# Mutations in a minibinder against a Tol-pal system-associated acyl-CoA thioesterase

The target is the Tol-pal system-associated acyl-CoA thioesterase from a Gammaproteobacteria bacterium.

Target sequence: MHKLPLRIYYEDTDAQGIVYHSKYLNFFERARAECLREIGYRQEELLKEDIAFVVKKQEIEYFSPAKLDDEIEIKTILSSSKNVSFTFTQSANLKNDEKQVLCKGQVYCGCISLKRNAPAKIPEELRVKMKSLVQNND

Starting binder sequence: GEEEYARIYDALFDLYDRIVDELDEAGVSLADADRILEPVQQAFQAILKEAARRLGILHPQPPWYIF

Predicted starting complex, target first:
Amino acid sequence: MHKLPLRIYYEDTDAQGIVYHSKYLNFFERARAECLREIGYRQEELLKEDIAFVVKKQEIEYFSPAKLDDEIEIKTILSSSKNVSFTFTQSANLKNDEKQVLCKGQVYCGCISLKRNAPAKIPEELRVKMKSLVQNND
Amino acid sequence: GEEEYARIYDALFDLYDRIVDELDEAGVSLADADRILEPVQQAFQAILKEAARRLGILHPQPPWYIF
């Protein structure tokens, strides 16, 4: 399980004084990137090999708002990893109350060749390391 | 239109994913898998190009967002 600590700044909040719902998509994106960096994922290097990871579908459910100055934690689990597709389970929680879930998401990902506009295998070295990261939800 | 294109793309993606899984399960070497998959890749590209043309999509893109 990967954990990314974040603090909520004024720019993250909306007219209701809480984190605007779409901000969690950005927090989840950063957390996925950081999670995979630990096993050698680098967007720039994959692009040189004509490989990009994409989000095919994302499902998010909201439970509780975060507000200005809250410290939150993004938890990221690679819940499945195949040769071309993989899935993350992600959540945002208050850092000082892990039982208070702000939102949860499932992120369905794939691997494509941008130049060919077609699916592509995850590079073998990375794929093996990704499979070793696979964890059950929660 | 674009929704139909996205559904076709997704179906071909799922098929490709399954083909790669079957090759892996059968113990096909990485080099041999790449040889087998190359004509599959070319067919995938041709199908999507023709689908885009018939659906009136000038600049077809993957229907999904960068990670």
């Amino acid at each position: 399980m990967h954990k990314l600590p974040l603090r909520i700044y004024y720019e993250d909040t909306d007219a209701q004084g809480i984190v605007y719902h779409s901000k969690y998509l950005n927090f989840f994106e950063r957390a996925r990137a950081e999670c995979l960096r630990e096993i050698g994922y680098r967007q720039e290097e994959l692009l040189k090999e004509d490989i990009a990871f994409v989000v095919k579908k994302q499902e998010i459910e909201y439970f509780s708002p975060a507000k200005l100055d809250d410290e939150i934690e993004i938890k990221t689990i690679l819940s499945s990893s195949k040769n071309v597709s993989f899935t993350f389970t992600q959540s945002a929680n208050l850092k000082n109350d892990e039982k208070q879930v702000l939102c949860k998401g499932q992120v369905y990902c794939g691997c494509i060749s941008l130049k060919r506009n077609a699916p592509a295998k995850i590079p073998e070295e990375l794929r093996v390391k990704m499979k070793s990261l696979v964890q059950n939800n929660d | 239109g674009e929704e139909e294109y996205a559904r076709i793309y997704d179906a071909l993606f799922d098929l490709y994913d399954r083909i790669v899984d079957e090759l892996d399960e059968a113990g096909v070497s990485l080099a041999d898998a790449d040889r087998i998959l190359e004509p599959v890749q070319q067919a995938f590209q041709a199908i999507l190009k023709e689908a885009a043309r018939r659906l009136g999509i000038l600049h077809p893109q993957p229907p999904w967002y960068i990670f």

Every structure and outcome here is a computed prediction, not a measurement.

1. As a variant of the starting design, our first baseline, Y9S/F44W is predicted to be a weaker binder. In the binder's first helix, Y9 lies against target N117 and hydrogen-bonds to it and to the backbone of A118. F44, in the second helix, has no consistent partner. The variant cannot be placed reliably on the target. Serine is probably too short to do the tyrosine's job, but the bulkier tryptophan may also contribute, and we keep neither.

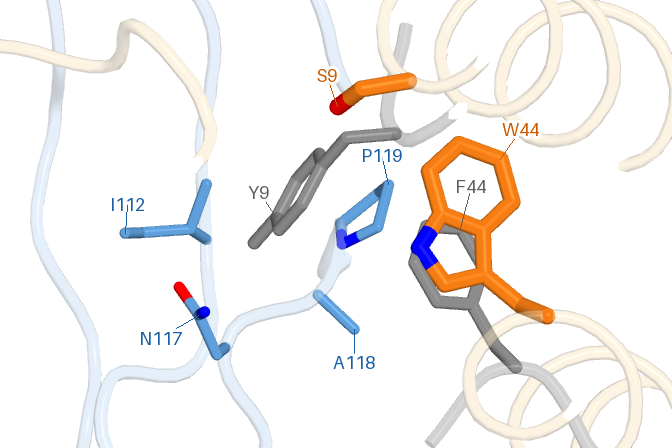
Y9S/F44W near target N117, A118 and P119, with old side chains in gray, new ones in orange and target residues in blue. In every panel, a dashed line is a polar contact in that particular model; the text follows the consensus of the predictions, so the two can differ.

2. Within the binder, the D17F mutation decreases predicted affinity. D17, on the first helix, forms a salt bridge with target K82, hydrogen-bonds to S85 and rests against V84. Phenylalanine can make neither polar interaction and needs much more room. Either could matter, and without a dependable model of the complex we cannot tell which.

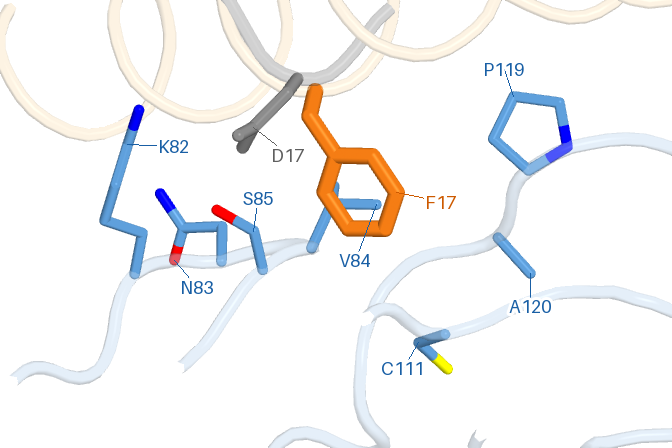
D17F, superimposed on the baseline's pose, beside target K82, V84 and S85.

3. The short version for D17Y: likely worse binding, by prediction. Tyrosine offers a hydroxyl that could in principle replace the aspartate's hydrogen bond to target S85, yet the binding arrangement is again uncertain. A polar tip does not appear to make an aromatic ring acceptable here. The starting design remains our baseline.

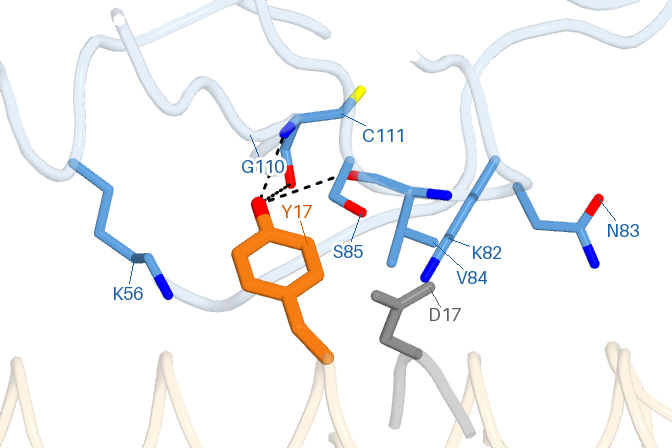
D17Y among target K56, K82, V84 and S85.

4. F44I is expected to leave the binder holding the target more tightly. Where phenylalanine makes no lasting contact, isoleucine brushes target A118 and P119. Its compact, branched side chain may fit better between the second helix and this stretch of the target, although such light contact is only a partial explanation. F44I enters the baseline.

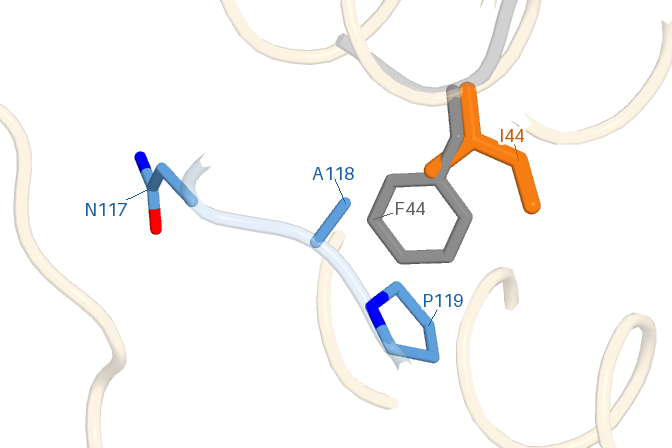
F44I beside target N117, A118 and P119.

5. As a variant of that baseline, Y65P is a stronger binder in the prediction. Position 65 sits in the binder's C-terminal loop, and both residues form a backbone-to-backbone hydrogen bond with V55, on a target strand. Elsewhere, binder F13 loses contact with target I112, so the contacts do not explain the gain. Proline restricts backbone motion and may hold the loop in a shape ready to pair with the strand. We carry Y65P forward.

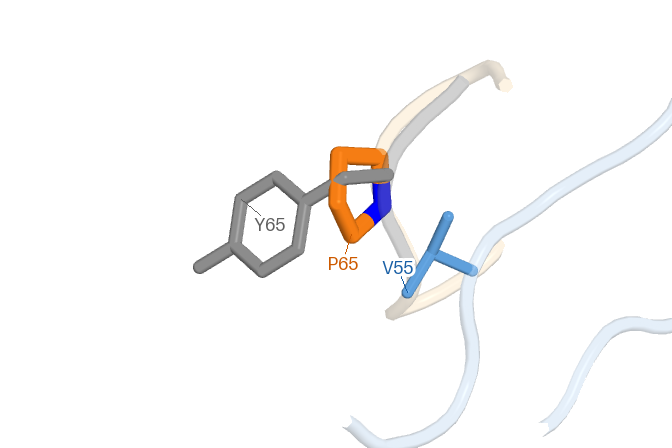
Y65P next to target V55.

6. The D17W/P65W change sharply decreases the binder's computed affinity, and no reliable bound structure emerges. Tryptophan at 17 cannot form the aspartate's salt bridge to target K82, and it puts a still larger ring where smaller ones fare poorly. At 65, opposite target V55, it replaces the proline we have just adopted. Both mutations are plausible causes, and the baseline stays as it is.

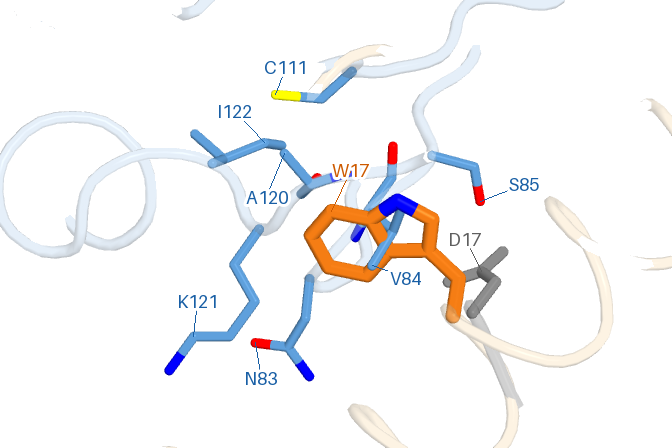
D17W, overlaid on the baseline's pose, near target N83, V84 and S85.

7. In short, for F67Q: likely no real change in predicted binding. F67, the binder's last residue, nestles among target R32, L36, F53, V54, F86, F88 and C109, a largely hydrophobic pocket. Glutamine gives up much of that packing but retains the backbone hydrogen bond with target F53 and lies against F53 and V55. It also hydrogen-bonds to target R32 and, through its backbone, to Q43, while binder I66 gains contact with target A52. These additions may offset the lost packing. The baseline keeps F67.

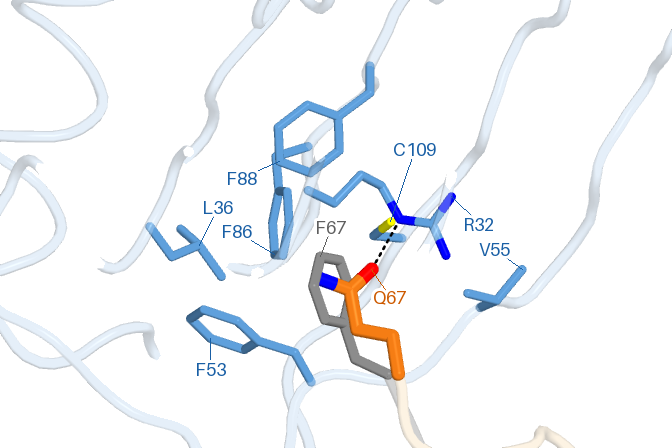
F67Q surrounded by target R32, L36, F53, V55, F86 and F88.

8. W64E/F67M probably leaves the binder less tightly bound, according to the calculation. In the binder's loop, W64 spreads across target V54, V55 and K56, whereas glutamate only grazes V54. Methionine at 67 still reaches target R32, F53, F86 and F88, but the backbone hydrogen bonds from binder positions 65 and 67 to target V55 and F53 disappear. The loop seems to lose its pairing with the strand. Since position 67 tolerates glutamine, W64E is a reasonable suspect, though it is not tested alone. We keep neither mutation.

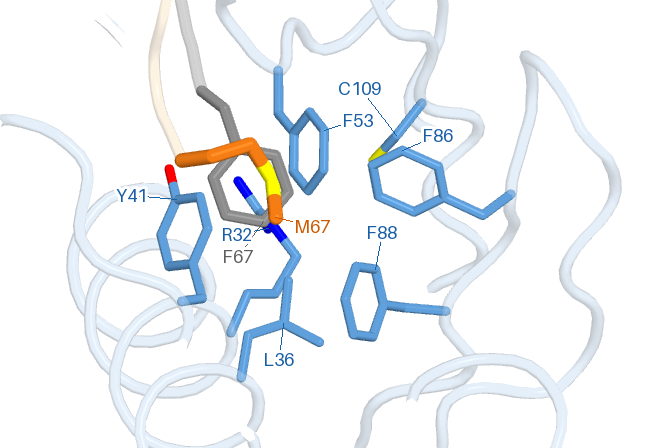
F67M with target R32, F53, F86 and F88.

9. Against the baseline, Y5N is modelled as a much weaker binder. Y5, near the start of the first helix, hydrogen-bonds to target N117. Asparagine is also capable of hydrogen bonding, but it finds no stable partner, presumably because it is too short. Elsewhere, binder P62 gains contact with target N117 and binder L37 loses contact with target K121. Reach appears to matter as well as polarity, and Y5 stays.

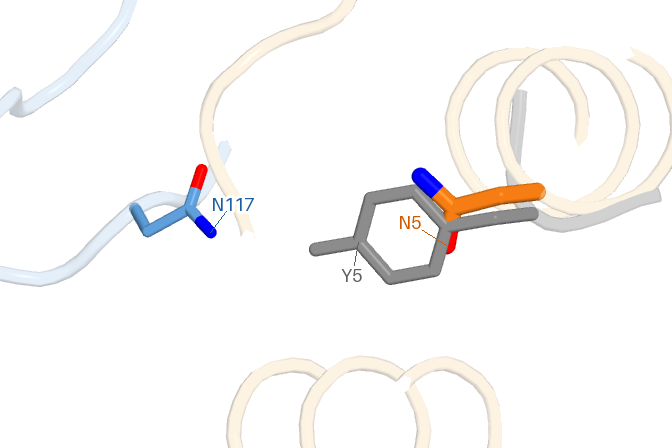
Y5N opposite target N117.

10. Within the binder, V20A leaves predicted affinity essentially unaltered. Valine on the first helix sits against target N83, V84 and K121, which alanine only skims. Meanwhile, binder F13 regains target I112, and binder Q41 adds a hydrogen bond to target R116 and a contact with A118. Either the valine's packing contributes little or these adjustments make up for it. The baseline retains V20.

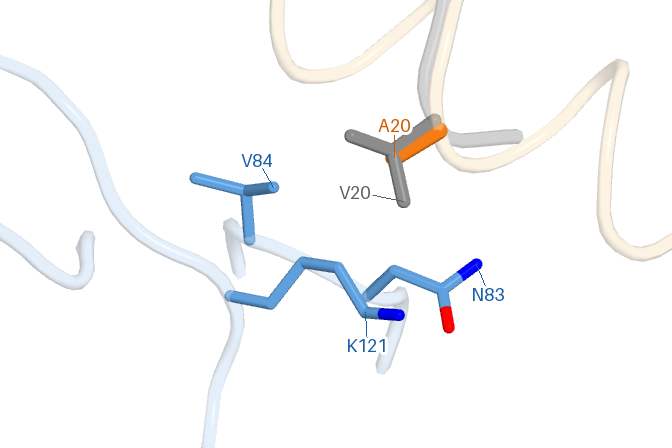
V20A facing target N83, V84 and K121.

11. The short version for D17A/Q45V: better binding is predicted. Alanine at 17 keeps the contact with target V84 but gives up the salt bridge to K82 and the hydrogen bond to S85. On the second helix, valine at 45 leans on target R116, as glutamine does. The neighbours also adjust: binder D21 loses its salt bridge to target K82 and gains a hydrogen bond to the N83 backbone, binder D24 meets target N83, and binder F13 trades target S85 for I112. A small, helix-favoring alanine may let the first helix settle better, but we cannot separate its effect from that of Q45V. Both join the baseline.

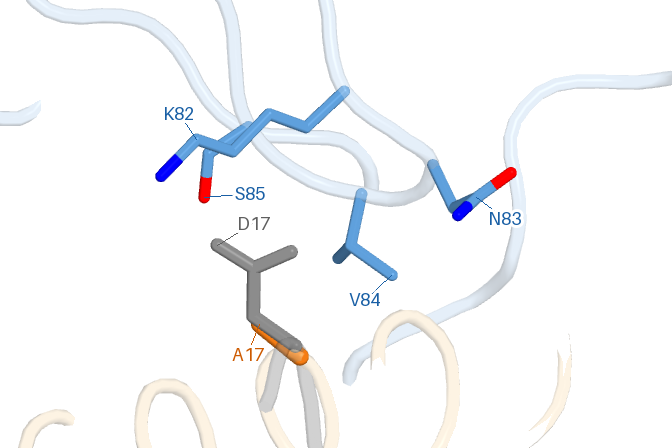
D17A beside target K82, N83, V84 and S85.

12. F13V is expected to leave the binder gripping the target far less tightly. From the middle of the first helix, F13 reaches target K56, V84, G110, I112 and P119. Valine retains only P119. Both side chains are hydrophobic, so the likely issue is size and shape: the ring spans several segments of the target, and valine would leave much of that space empty. We keep F13.

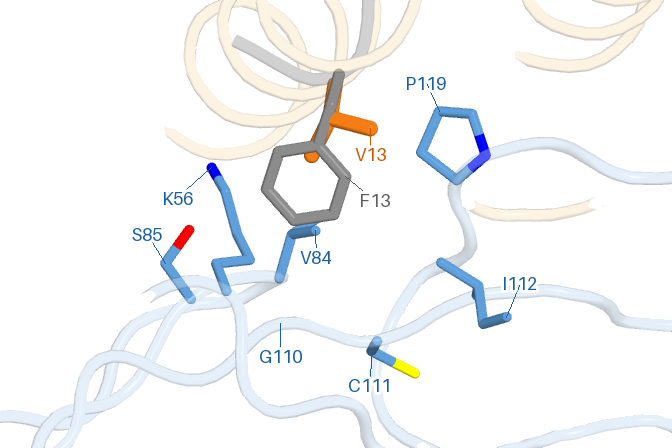
F13V among target K56, V84, G110, I112 and P119.

13. As a variant of the baseline, D14N/V20A is computed to be a stronger binder. At position 14, on the first helix, a salt bridge with target K56 becomes a hydrogen bond. At 20, the contact with target N83, V84 and K121 again becomes faint. V20A alone makes little difference on an earlier baseline, which hints at D14N or at the combination. Binder D10 already pairs with target K56, so a second negative charge may be unnecessary, but the contacts offer no clear reason for the gain. Both mutations go forward.

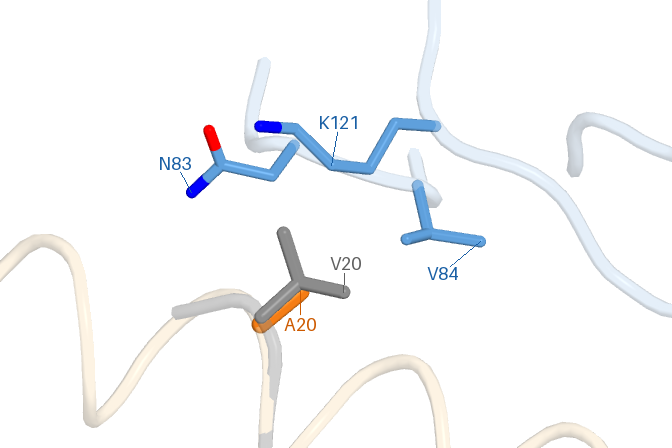
V20A alongside target N83, V84 and K121.

14. The A20Q mutation greatly decreases predicted affinity. Glutamine restores fuller contact with target N83, V84 and K121, and the backbone of binder F67 gains a hydrogen bond to target Q43. On the second helix, however, L37 parts from target K121 and V45 from target R116. Since alanine and valine are both tolerated, the longer polar side chain may be crowding this site and displacing the neighbouring helix. A20 stays.

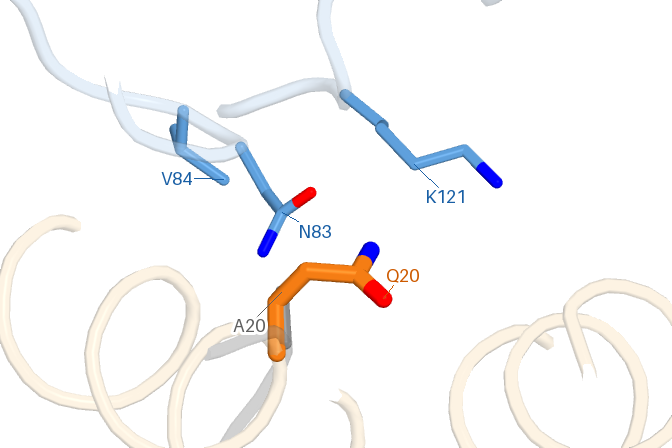
A20Q against target N83, V84 and K121.

15. In brief, for D21S/L37K: much worse binding is expected. Binder D21 touches target K82 and hydrogen-bonds to both the side chain and the backbone of N83, while serine holds no lasting contact. Binder D24 loses its hold on target N83 too. L37 lies against target K121, whereas lysine only brushes K121 and N83, although binder D34 gains packing with target K121. Lost hydrogen bonds and repulsion between the lysines could each contribute. Neither mutation is kept.

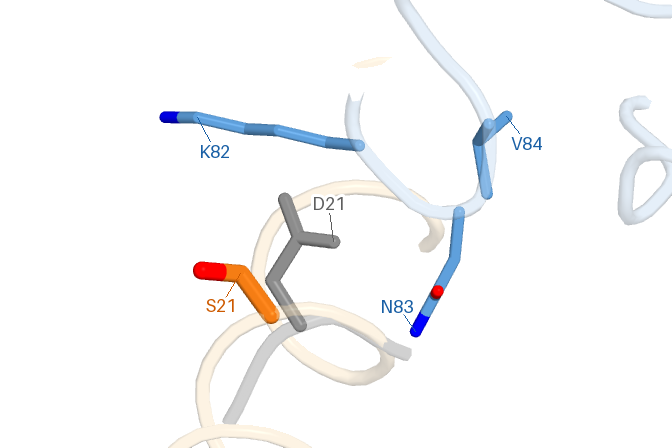
D21S near target K82, N83 and V84.

16. A17Y/P62R is predicted to leave the binder far less tightly attached. In the baseline, A17 sits against target V84, and P62, in the binder's loop, against target I112. The variant has no trustworthy placement. Tyrosine at 17 is already unfavorable in the starting design, while arginine at 62 would loosen the loop and bring a charge beside a hydrophobic residue. We cannot divide the loss between them, and the baseline stands.

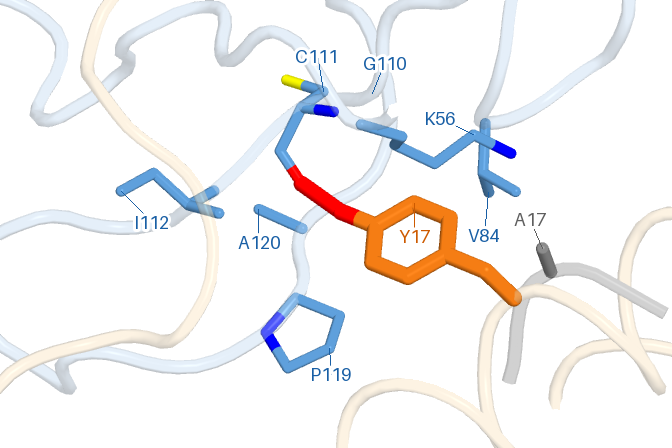
A17Y with target K56, V84, I112 and P119.

17. Compared with the baseline, D21Q is a much weaker binder in the model. Glutamine only grazes target K82 and N83, without the aspartate's hydrogen bonds, and binder D24 also loses its hydrogen bond to target N83. New contacts from the binder's A20 backbone to target N83, and from binder P62 to target N117, apparently do not compensate. This single mutation suggests that a short carboxylate suits the target loop, in keeping with the contacts lost by serine. We retain D21.

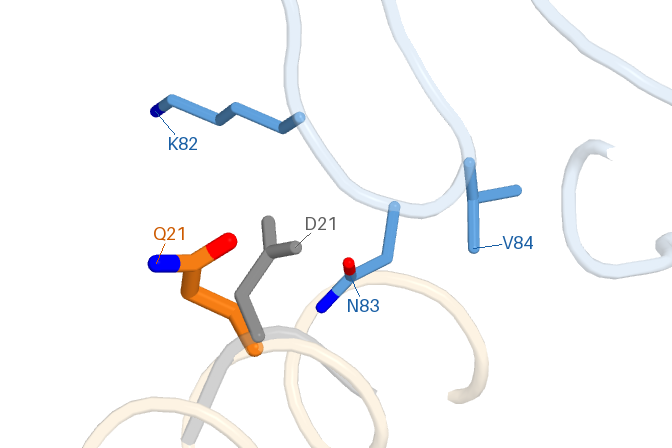
D21Q beside target K82, N83 and V84.

18. Within the binder, the A17E/Q42F change lowers the computed affinity. Glutamate keeps the contact with target V84 and adds packing and hydrogen bonds with S85, including its backbone. At 42, on the second helix, both glutamine and phenylalanine only skim target R116. The contacts therefore do not account for the decline. Confining a charge at 17 may cost more than the new bonds return, or the ring at 42 may be poorly accommodated. Neither is adopted.

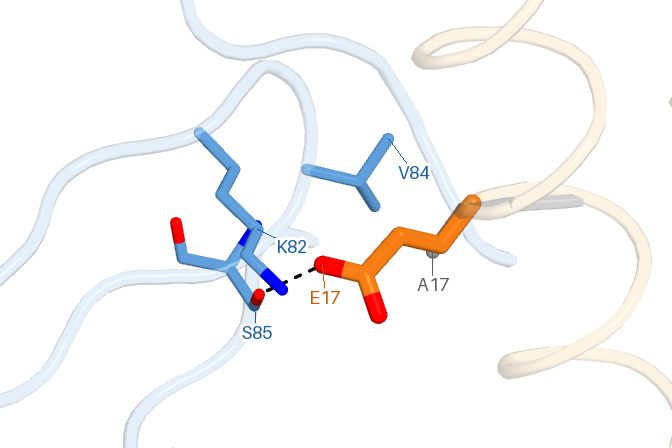
A17E next to target K82, V84 and S85.

19. The short version for Y16R/L37Y: likely far worse binding, by prediction. Y16, on the first helix, covers target V84, P119 and A120, and L37, on the second, rests against target K121. Arginine would bring a charge to a nonpolar patch, and tyrosine may be too bulky for the leucine's space. The variant's position on the target is uncertain, so both explanations remain inferences. The baseline is unchanged.

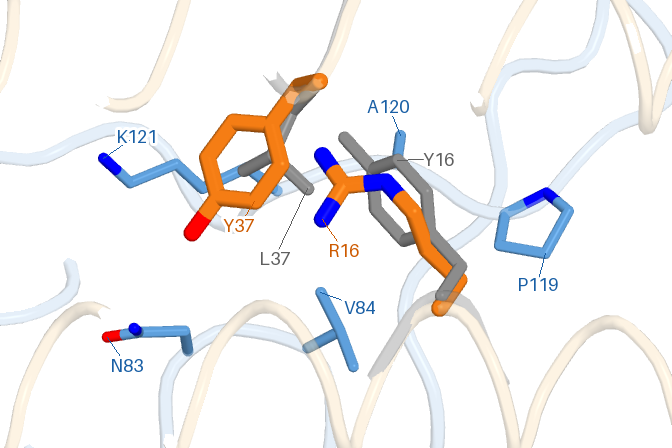
Y16R/L37Y near target V84, P119, A120 and K121.

The best design overall is variant 13, which carries D14N/D17A/V20A/F44I/Q45V/Y65P relative to the start. It is predicted to bind far better than the starting design, and its interface is modelled with confidence.

Final binder sequence: GEEEYARIYDALFNLYARIADELDEAGVSLADADRILEPVQQAIVAILKEAARRLGILHPQPPWPIF

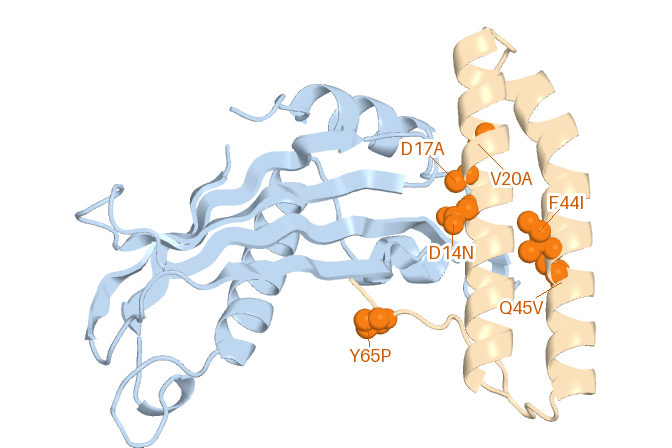
The whole final complex, with the target in pale blue, the binder in pale orange and the side chains that differ from the start as orange spheres.

So what does this target want from a binder? Along the first helix, the predictions favor aromatic side chains with enough reach: tyrosine at 5 to hydrogen-bond to target N117, and phenylalanine at 13 to fill the space between target V84, I112 and P119. Binder Y9 and Y16 also look worth preserving, though that evidence comes from paired mutations. Farther along, facing the target's K82 to S85 stretch, they favor small residues, with alanine at 17 and alanine or valine at 20, followed by aspartate at 21 to hydrogen-bond to target N83. Aromatic rings at 17 and glutamine at 20 or 21 are best avoided.

Beside target K56, the favored design has aspartate at 10 and a neutral asparagine at 14. Its second helix sets aliphatic L37, I44 and V45 against target K121, P119 and R116, respectively, while binder D34 and E38 supply salt bridges to that lysine and arginine.

In the binder's terminal loop, the predictions favor backbone pairing with target F53 and V55, supported by proline at 65 and probably tryptophan at 64. Position 67 accepts either phenylalanine's packing or glutamine's hydrogen bonds. Throughout, they favor side chains that suit the available space and preserve their neighbours' interactions, since added contacts alone do not ensure better predicted binding.